# Reading a nanobody interface on an AlpA family protein

The starting design is a 122-residue nanobody lying across two helices, and the loop that follows the first, of an AlpA family phage regulatory protein from Hyphomicrobiales.

Starting nanobody: EVQLQASGGGLVQAGGSLRLSCAASGSVTFFAYSAWYRQSPGKERELVAKSVAGLPSYADSVKGRFTISNDAAKNTVDLQMNSLKPEDTAVYYCNARVYYYLGPSLGRENVWGQGTQVTVSS

Target: MENAVSEAVPTETVSFCSIAETCEITSLSRPTIWRLVRDGTFPRPVALTDRRNAFVRSEVNAWLRERIESRSAPVDA

The two are predicted to dock like this:
Amino acid sequence: MENAVSEAVPTETVSFCSIAETCEITSLSRPTIWRLVRDGTFPRPVALTDRRNAFVRSEVNAWLRERIESRSAPVDA
Amino acid sequence: EVQLQASGGGLVQAGGSLRLSCAASGSVTFFAYSAWYRQSPGKERELVAKSVAGLPSYADSVKGRFTISNDAAKNTVDLQMNSLKPEDTAVYYCNARVYYYLGPSLGRENVWGQGTQVTVSS
């Protein structure tokens, strides 16, 4: 019988990043993030209320992964 | 699945301008990478301009004349081409690495558009 470790991983599969958290984890300024959103080169925010937006953490992480991969990857074409 | 549709090519006099547009289909969340390539007959496809997370770069032969841009509202990547020269004559192709919604998860895809002919007459 496998010795099961509890897999109750609360909220890490679906969670939001506030604008401030997004700035911290990306090291970008707020104006830069909004410019990238406007250009379609950063994940779109989700409206939590009519006056509050947030980003989806997994989408921000995907964006970060792309930035990391592009620093050293040789061009295939 | 995401498709790219390129448009805006045509015939123009030297010194003129054209704007190419490349529209993505589907539920794109963001462009991780977008680029324009061109290919003249008998030559290999060459990179003209690219944008990585909104940071543009250009081939030396087009610097100062061409501008790449993205537009989230239109879901497009565009190439503004000014001061066109006969040597800019080519088929232009857009390419992008896009993220898109797959239900609760994200898909990632590197996609090429069909070519659009640009012809610059002297």
């Amino acid at each position: 019988m496998e010795n099961a470790v509890s897999e109750a991983v609360p909220t890490e599969t679906v969670s939001f990043c506030s604008i401030a958290e997004t700035c911290e984890i990306t090291s970008l300024s707020r104006p830069t993030i909004w410019r990238l959103v406007r250009d379609g080169t950063f994940p779109r925010p989700v409206a939590l209320t009519d006056r509050r937006n947030a980003f989806v953490r997994s989408e921000v992480n995907a964006w970060l992964r792309e930035r990391i991969e592009s620093r050293s990857a040789p061009v295939d074409a | 699945e995401v498709q790219l549709q390129a448009s805006g090519g045509g015939l123009v006099q030297a010194g003129g301008s054209l704007r190419l547009s490349c529209a993505a289909s589907g539920s794109v969340t963001f462009f991780a990478y977008s680029a324009w390539y061109r290919q003249s007959p008998g030559k290999e496809r060459e990179l003209v301009a690219k944008s990585v997370a909104g940071l543009p770069s250009y081939a030396d032969s087009v610097k100062g004349r061409f501008t790449i841009s993205n537009d989230a509202a239109k879901n497009t990547v565009d190439l503004q081409m000014n001061s066109l020269k006969p040597e800019d004559t080519a088929v232009y192709y857009c390419n992008a690495r896009v993220y898109y919604y797959l239900g609760p998860s994200l898909g990632r895809e590197n996609v090429w558009g069909q070519g659009t002919q640009v012809t610059v007459s002297s």

Numbering runs sequentially along each chain, not by an antibody scheme. All structures and outcomes here are model predictions, and experiments might show otherwise.

In CDR1, binder F30 rests against target T41, F42, P43 and W63, while the backbone of F31 hydrogen-bonds to target G40. CDR2's A53 meets target W63 and R67, and framework N70 and A72 reach the target's R38–T41 stretch. Binder A32, R97, Y99 and R108 converge on target E66.

Each round makes swaps in the incumbent, the best design so far, and is compared with it.

## Round 1: V28E

Q: What does V28E do in CDR1?

A: It is predicted to diminish binding. Binder V28 makes a backbone hydrogen bond to target R44. Glutamate might seem a natural partner for arginine, but E28 only grazes it. The pose shifts, and despite new contacts elsewhere, binder F30 loses target T41 and W63. Valine stays.

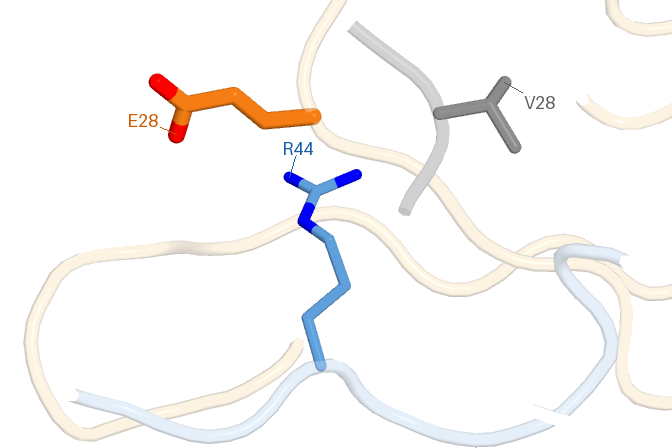
V28E near target R44, with the old binder laid onto the new pose; in close-ups the old side chain is gray, the new one orange and target residues blue. Dashes in these pictures mark polar contacts in a single prediction; the text goes by what most predictions agree on, which may be fewer bonds.

## Round 2: F30Y/A32F

Q: How does CDR1 take F30Y/A32F?

A: The result is a large predicted loss, and the variant cannot be placed reliably. In the incumbent, F30 sits on a largely nonpolar target patch and A32 lies against target E66. A buried hydroxyl or a ring too big for the alanine's space could be responsible. Neither swap is kept.

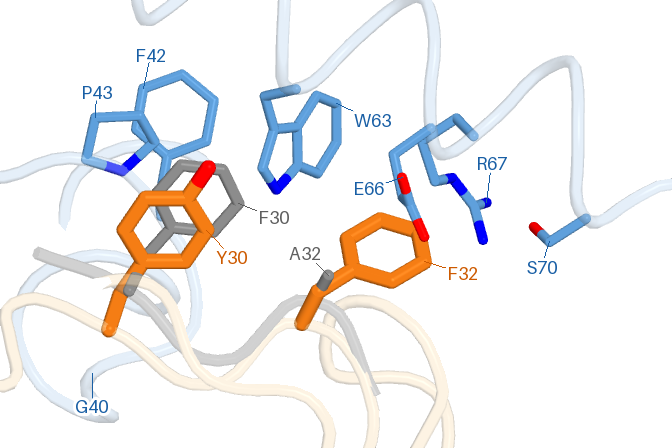
F30Y/A32F with target F42, P43, W63 and E66.

## Round 3: T29W/Y99H

Q: What follows from T29W/Y99H, in CDR1 and CDR3?

A: The pair is predicted to destabilize the complex, and no trustworthy pose emerges. Binder T29 only skims the target's F42–R44 loop and E59, whereas Y99 lies against target A62 and E66 and hydrogen-bonds to the latter. Histidine may be too short to do the same, or tryptophan too bulky for its site. The incumbent stands.

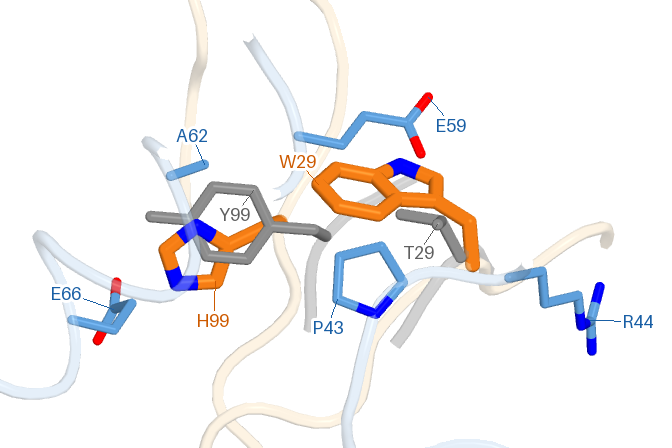
T29W/Y99H laid onto the earlier design's pose, with target P43, E59, A62 and E66.

## Round 4: F31W/L55W

Q: What comes of the tryptophans in F31W/L55W?

A: They are predicted to boost binding. In CDR1, W31 keeps the backbone hydrogen bond to target G40. In CDR2, L55 has no consistent partner, but W55 reaches target T32, L36 and R67. Binder F30 also picks up target A62. The broad indole at 55 plausibly covers surface that leucine misses, though the swaps are not tested apart. Both enter the incumbent.

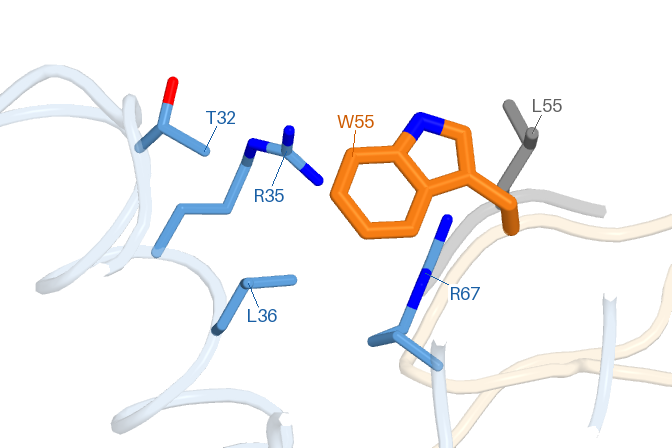
L55W with target T32, R35, L36 and R67.

## Round 5: L106I

Q: Does L106I make a difference in CDR3?

A: Predicted binding is essentially unchanged. Like the leucine, I106 touches target E59, and it adds packing and a backbone hydrogen bond with target V9. Those additions bring no evident benefit, so leucine remains.

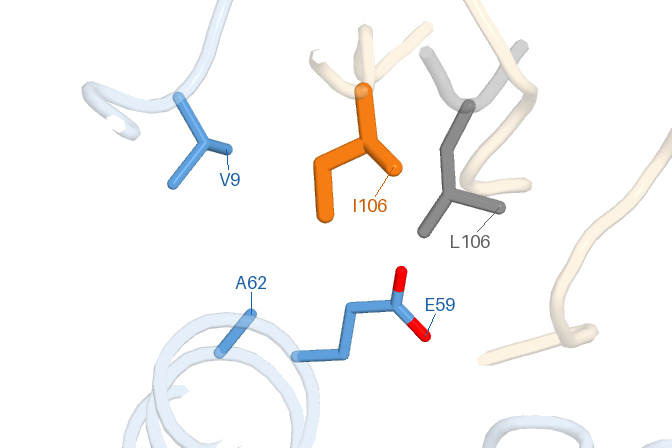
L106I with target V9, E59 and A62.

## Round 6: A32Q/Y99S

Q: How does A32Q/Y99S fare across CDR1 and CDR3?

A: It is predicted to diminish binding sharply, leaving the pose uncertain. Both original residues touch target E66. Serine keeps a hydroxyl but lacks tyrosine's reach and ring, while glutamine needs more room than alanine. Either could disturb this site, and both are dropped.

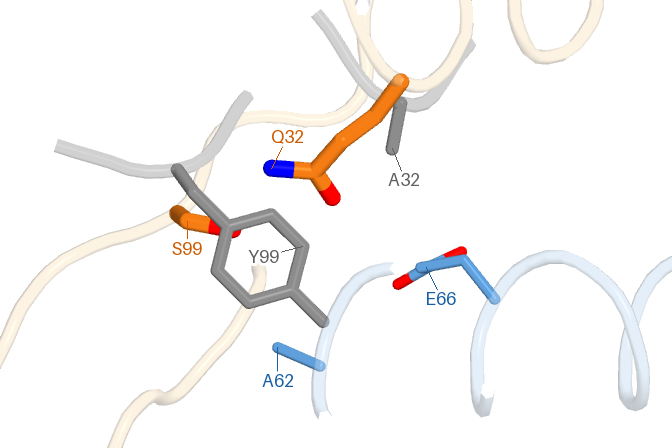
A32Q/Y99S laid onto the earlier design's pose, with target A62 and E66.

## Round 7: K50L/G54H

Q: What happens to CDR2 with K50L/G54H?

A: This is a predicted loss. Binder K50 has no stable contact and G54 merely brushes target L36 and T41. After the swaps, L50 meets target P74 and V75, and H54 meets target R35 and L36. However, binder W55 loses L36, N70 loses target D39, and A72 loses its backbone bond to target R38. The histidine may be displacing more useful neighbours. The incumbent holds.

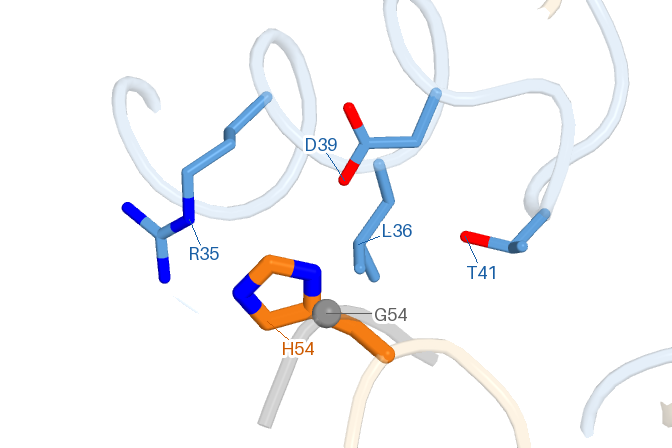
G54H with target R35, L36, D39 and T41.

## Round 8: A32P/A53Y

Q: Where does A32P/A53Y, in CDR1 and CDR2, leave the design?

A: It is predicted to destabilize the complex severely. Binder P32 still touches target E66. Y53 hydrogen-bonds to target E66 and S70 and keeps R67, but gives up the alanine's contact with target W63. Binder W55, N70 and A72 lose their holds on target L36, T41 and D39, respectively. The new hydrogen bonds apparently cannot pay for the disruption, and the pair is discarded.

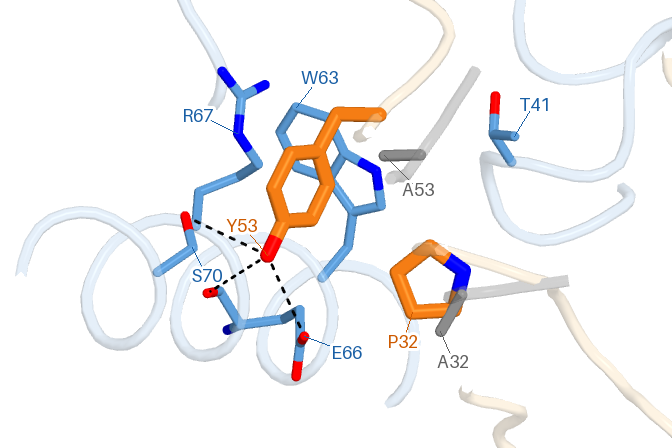
A32P/A53Y with target W63, E66, R67 and S70.

## Round 9: A32Y/A53D

Q: And A32Y/A53D, at the same positions?

A: A large loss is predicted. Binder Y32 remains against target E66, and D53 forms a salt bridge with target R67 but leaves W63. The pose moves, separating binder W55 from target L36 and breaking A72's backbone bond to target D39. A charge may suit this partly aromatic site poorly, or the tyrosine may force the move. Neither carries forward.

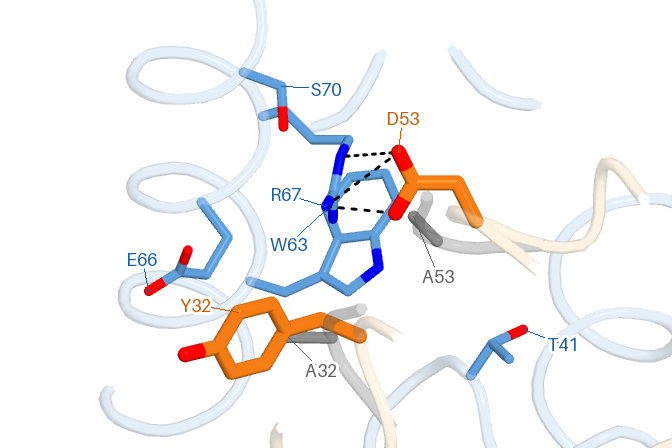
A32Y/A53D with target W63, E66 and R67.

## Round 10: A32I/G54L

Q: What do the aliphatic swaps A32I/G54L bring to CDR1 and CDR2?

A: They are predicted to diminish binding greatly. Binder I32 keeps target E66, and L54 reaches target R35, L36 and D39. Meanwhile binder F30 loses target A62, A53 loses W63, and W55 loses L36. Added bulk may prop the surfaces apart. Every replacement of A32 so far accompanies a large predicted loss, though always with a second swap. Alanine and glycine stay.

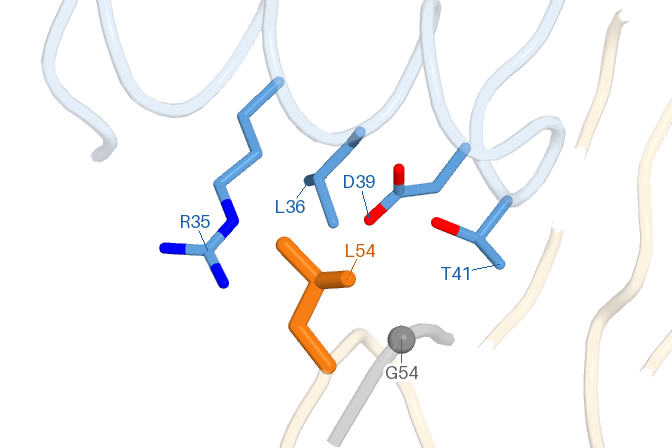
G54L with target R35, L36, D39 and T41.

## Round 11: T29P

Q: How does CDR1 respond to T29P?

A: Proline here is predicted to destabilize the complex. The threonine's light touch on the target disappears, the pose shifts, and binder W31 takes over target T41, F42 and P43 from F30. Proline restricts the backbone, which probably moves F30 off its patch. The swap is set aside.

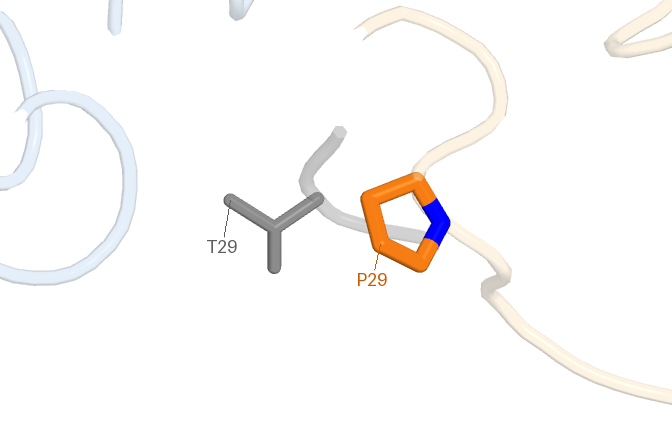
T29P with the old binder laid onto the new pose and no target residue close enough to draw.

## Round 12: A53L

Q: What is the effect of A53L in CDR2?

A: It gives a predicted gain. Binder L53 keeps the alanine's contacts with target W63 and R67 and adds E66, while binder T29 settles against target E59. Leucine seems to fill the space between the indole and the carbon stretches of the charged side chains without dislodging its neighbours. L53 joins the incumbent.

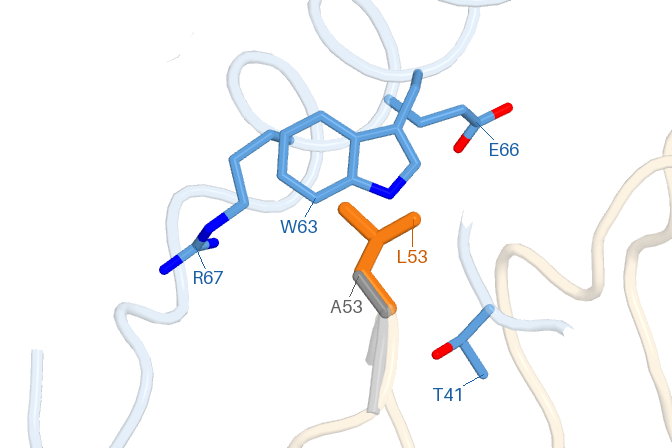
A53L with target T41, W63, E66 and R67.

## Round 13: L53F/G54L

Q: What results from the adjacent CDR2 swaps L53F/G54L?

A: Together they are predicted to destabilize the complex strongly. Binder F53 adds target T41 to the leucine's partners, and L54 presses on target L36. The pose shifts, binder W55 loses L36, and the backbone bonds from binder D71 and A72 to target D39 break. W55 loses L36 whenever position 54 grows, which suggests crowding. The incumbent is unchanged.

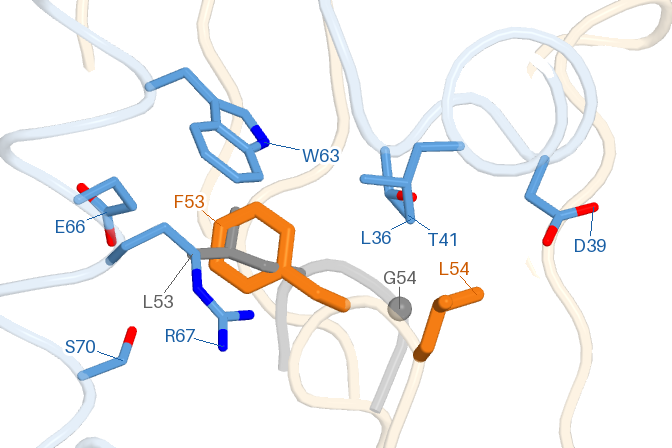
L53F/G54L with target L36, T41, W63, E66 and R67.

## Round 14: K50Q/S105Y

Q: What does K50Q/S105Y do in CDR2 and CDR3?

A: The pair is predicted to stabilize the complex. Neither original residue has a lasting contact, and the replacements only brush the target, Q50 at V75 and Y105 at A8. Elsewhere, binder Y101 now lies against target E59 and hydrogen-bonds to it. The benefit may therefore be indirect, and neither swap can claim it alone. Both pass into the incumbent.

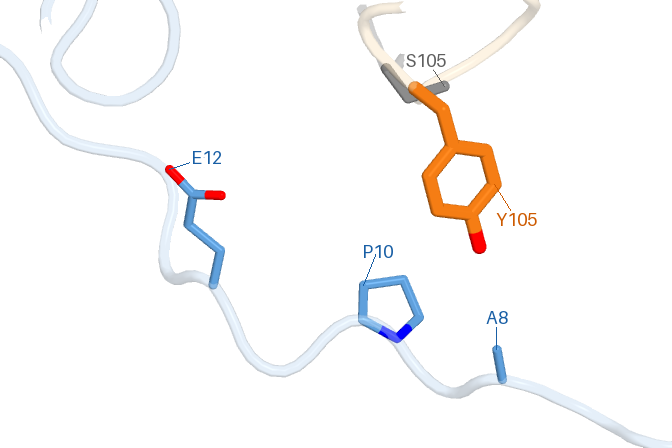
S105Y with target A8, P10 and E12.

## Round 15: T29I

Q: How does T29I compare in CDR1?

A: There is no appreciable predicted change. Binder I29 touches target P43 and E59 just as threonine does, though Y101 loses its packing against E59. Both side chains branch at the beta carbon, so shape may matter more here than the hydroxyl. Threonine is retained.

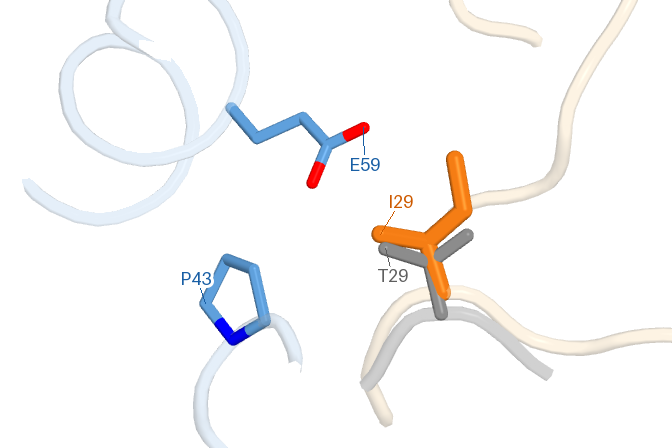
T29I with target P43 and E59.

## Round 16: Y101H

Q: What about Y101H in CDR3?

A: Predicted binding stays about level. Binder H101 preserves the hydrogen bond to target E59 without the tyrosine's packing, suggesting that this packing contributes little. The incumbent keeps tyrosine.

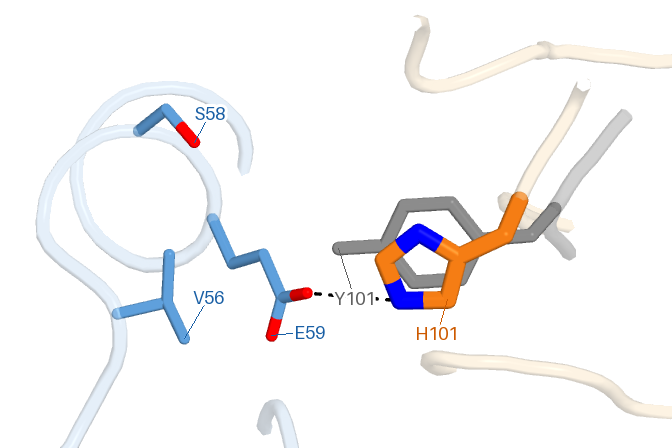
Y101H with target V56, S58 and E59.

## Round 17: L53F

Q: What does L53F do on its own in CDR2?

A: It is predicted to diminish binding. Binder F53 meets the same target residues as leucine, W63, E66 and R67, so the contacts do not explain the result. A rigid ring may simply fit less well. The larger predicted loss in round 13 hints that G54L adds its own penalty, although the incumbent has changed since. Leucine stays.

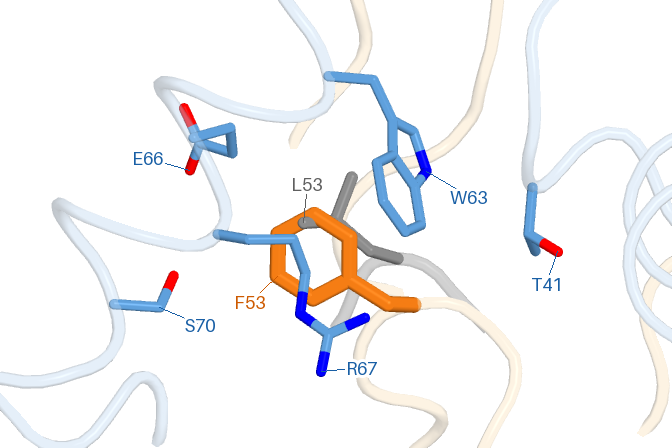
L53F with target W63, E66 and R67.

## Round 18: R97H/Y99G

Q: How does CDR3 take R97H/Y99G?

A: The outcome is a large predicted loss. Binder R97's salt bridge to target E66 disappears, along with Y99's hydrogen bond to E66 and its packing on that helix. Neither replacement holds a contact, as might be expected of a shorter, mostly neutral histidine and a bare glycine. Binder F30 and R108 close in on E66, apparently without compensating. Both swaps are rejected.

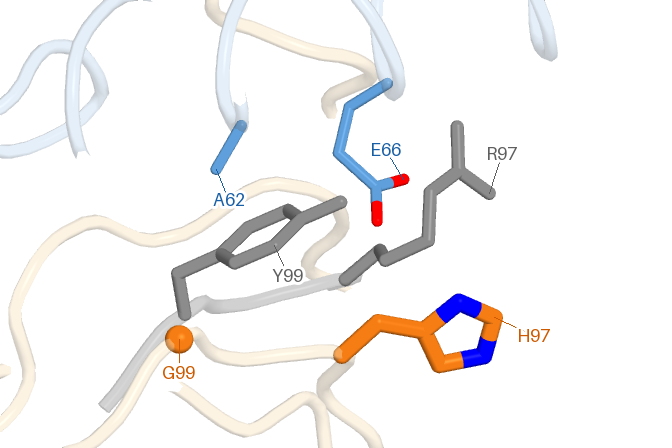
R97H/Y99G with target A62 and E66.

## Round 19: W31H/W55N

Q: What comes of W31H/W55N, in CDR1 and CDR2?

A: Binding is predicted to diminish steeply, and the model finds no dependable arrangement. In the incumbent, W31 rests on target G40 as well as bonding to its backbone, and W55 covers target T32 and L36. Smaller, more polar side chains probably cannot supply that surface, though their separate costs are unknown. The tryptophans remain.

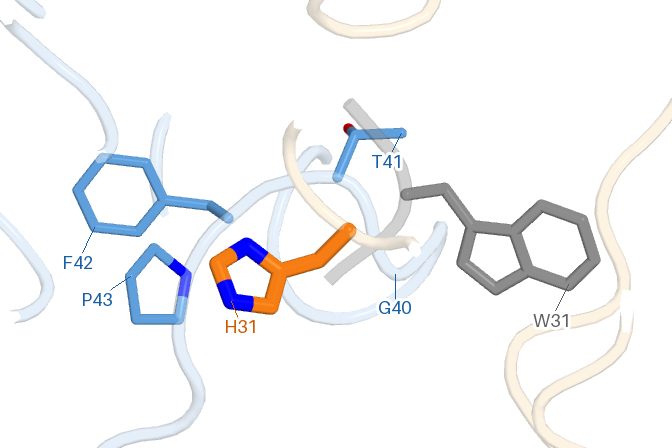
W31H with target G40, T41, F42 and P43.

## What this target wants

The best design overall is the incumbent from round 14, carrying F31W/K50Q/A53L/L55W/S105Y. It shows a large predicted gain over the start, with a confidently modelled interface.

Final nanobody: EVQLQASGGGLVQAGGSLRLSCAASGSVTFWAYSAWYRQSPGKERELVAQSVLGWPSYADSVKGRFTISNDAAKNTVDLQMNSLKPEDTAVYYCNARVYYYLGPYLGRENVWGQGTQVTVSS

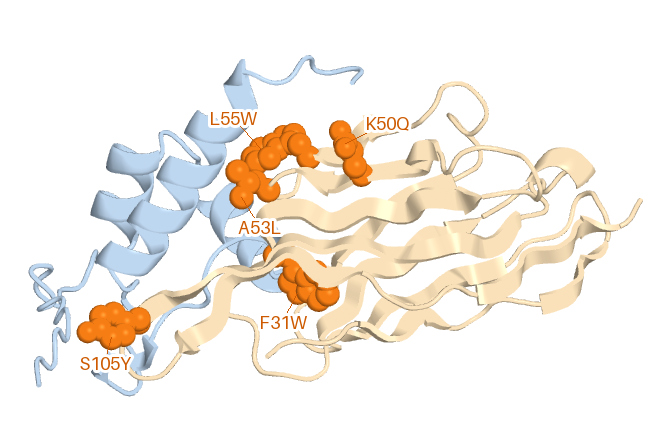
The whole final complex, with the target pale blue, the binder pale orange and side chains that differ from the start as orange spheres.

The predictions favor a nonpolar core: binder F30 on the target's T41–P43 loop and W63, W31 at target G40, and W55 over target T32 and L36. Binder position 53 does best with leucine, which apparently fills more space than alanine and fits better than phenylalanine. Framework N70–A72 supports this core through packing and backbone bonds around target R38 and D39.

On the acidic helix, the predictions favor keeping binder R97 and R108 for salt bridges and Y99 for its ring and hydroxyl, all directed at target E66. Near target E59 there is more freedom: threonine or isoleucine at binder 29, tyrosine or histidine at 101, and leucine or isoleucine at 106. Q50 and Y105 are favored as a pair.

The predictions argue against glutamate at binder 28 and proline at 29. They also favor leaving A32 and G54 small and Y99 intact, although that evidence comes from paired swaps. Above all, they disfavor new contacts that come at the cost of F30's patch, W55's hold on target L36, or the framework's backbone bonds.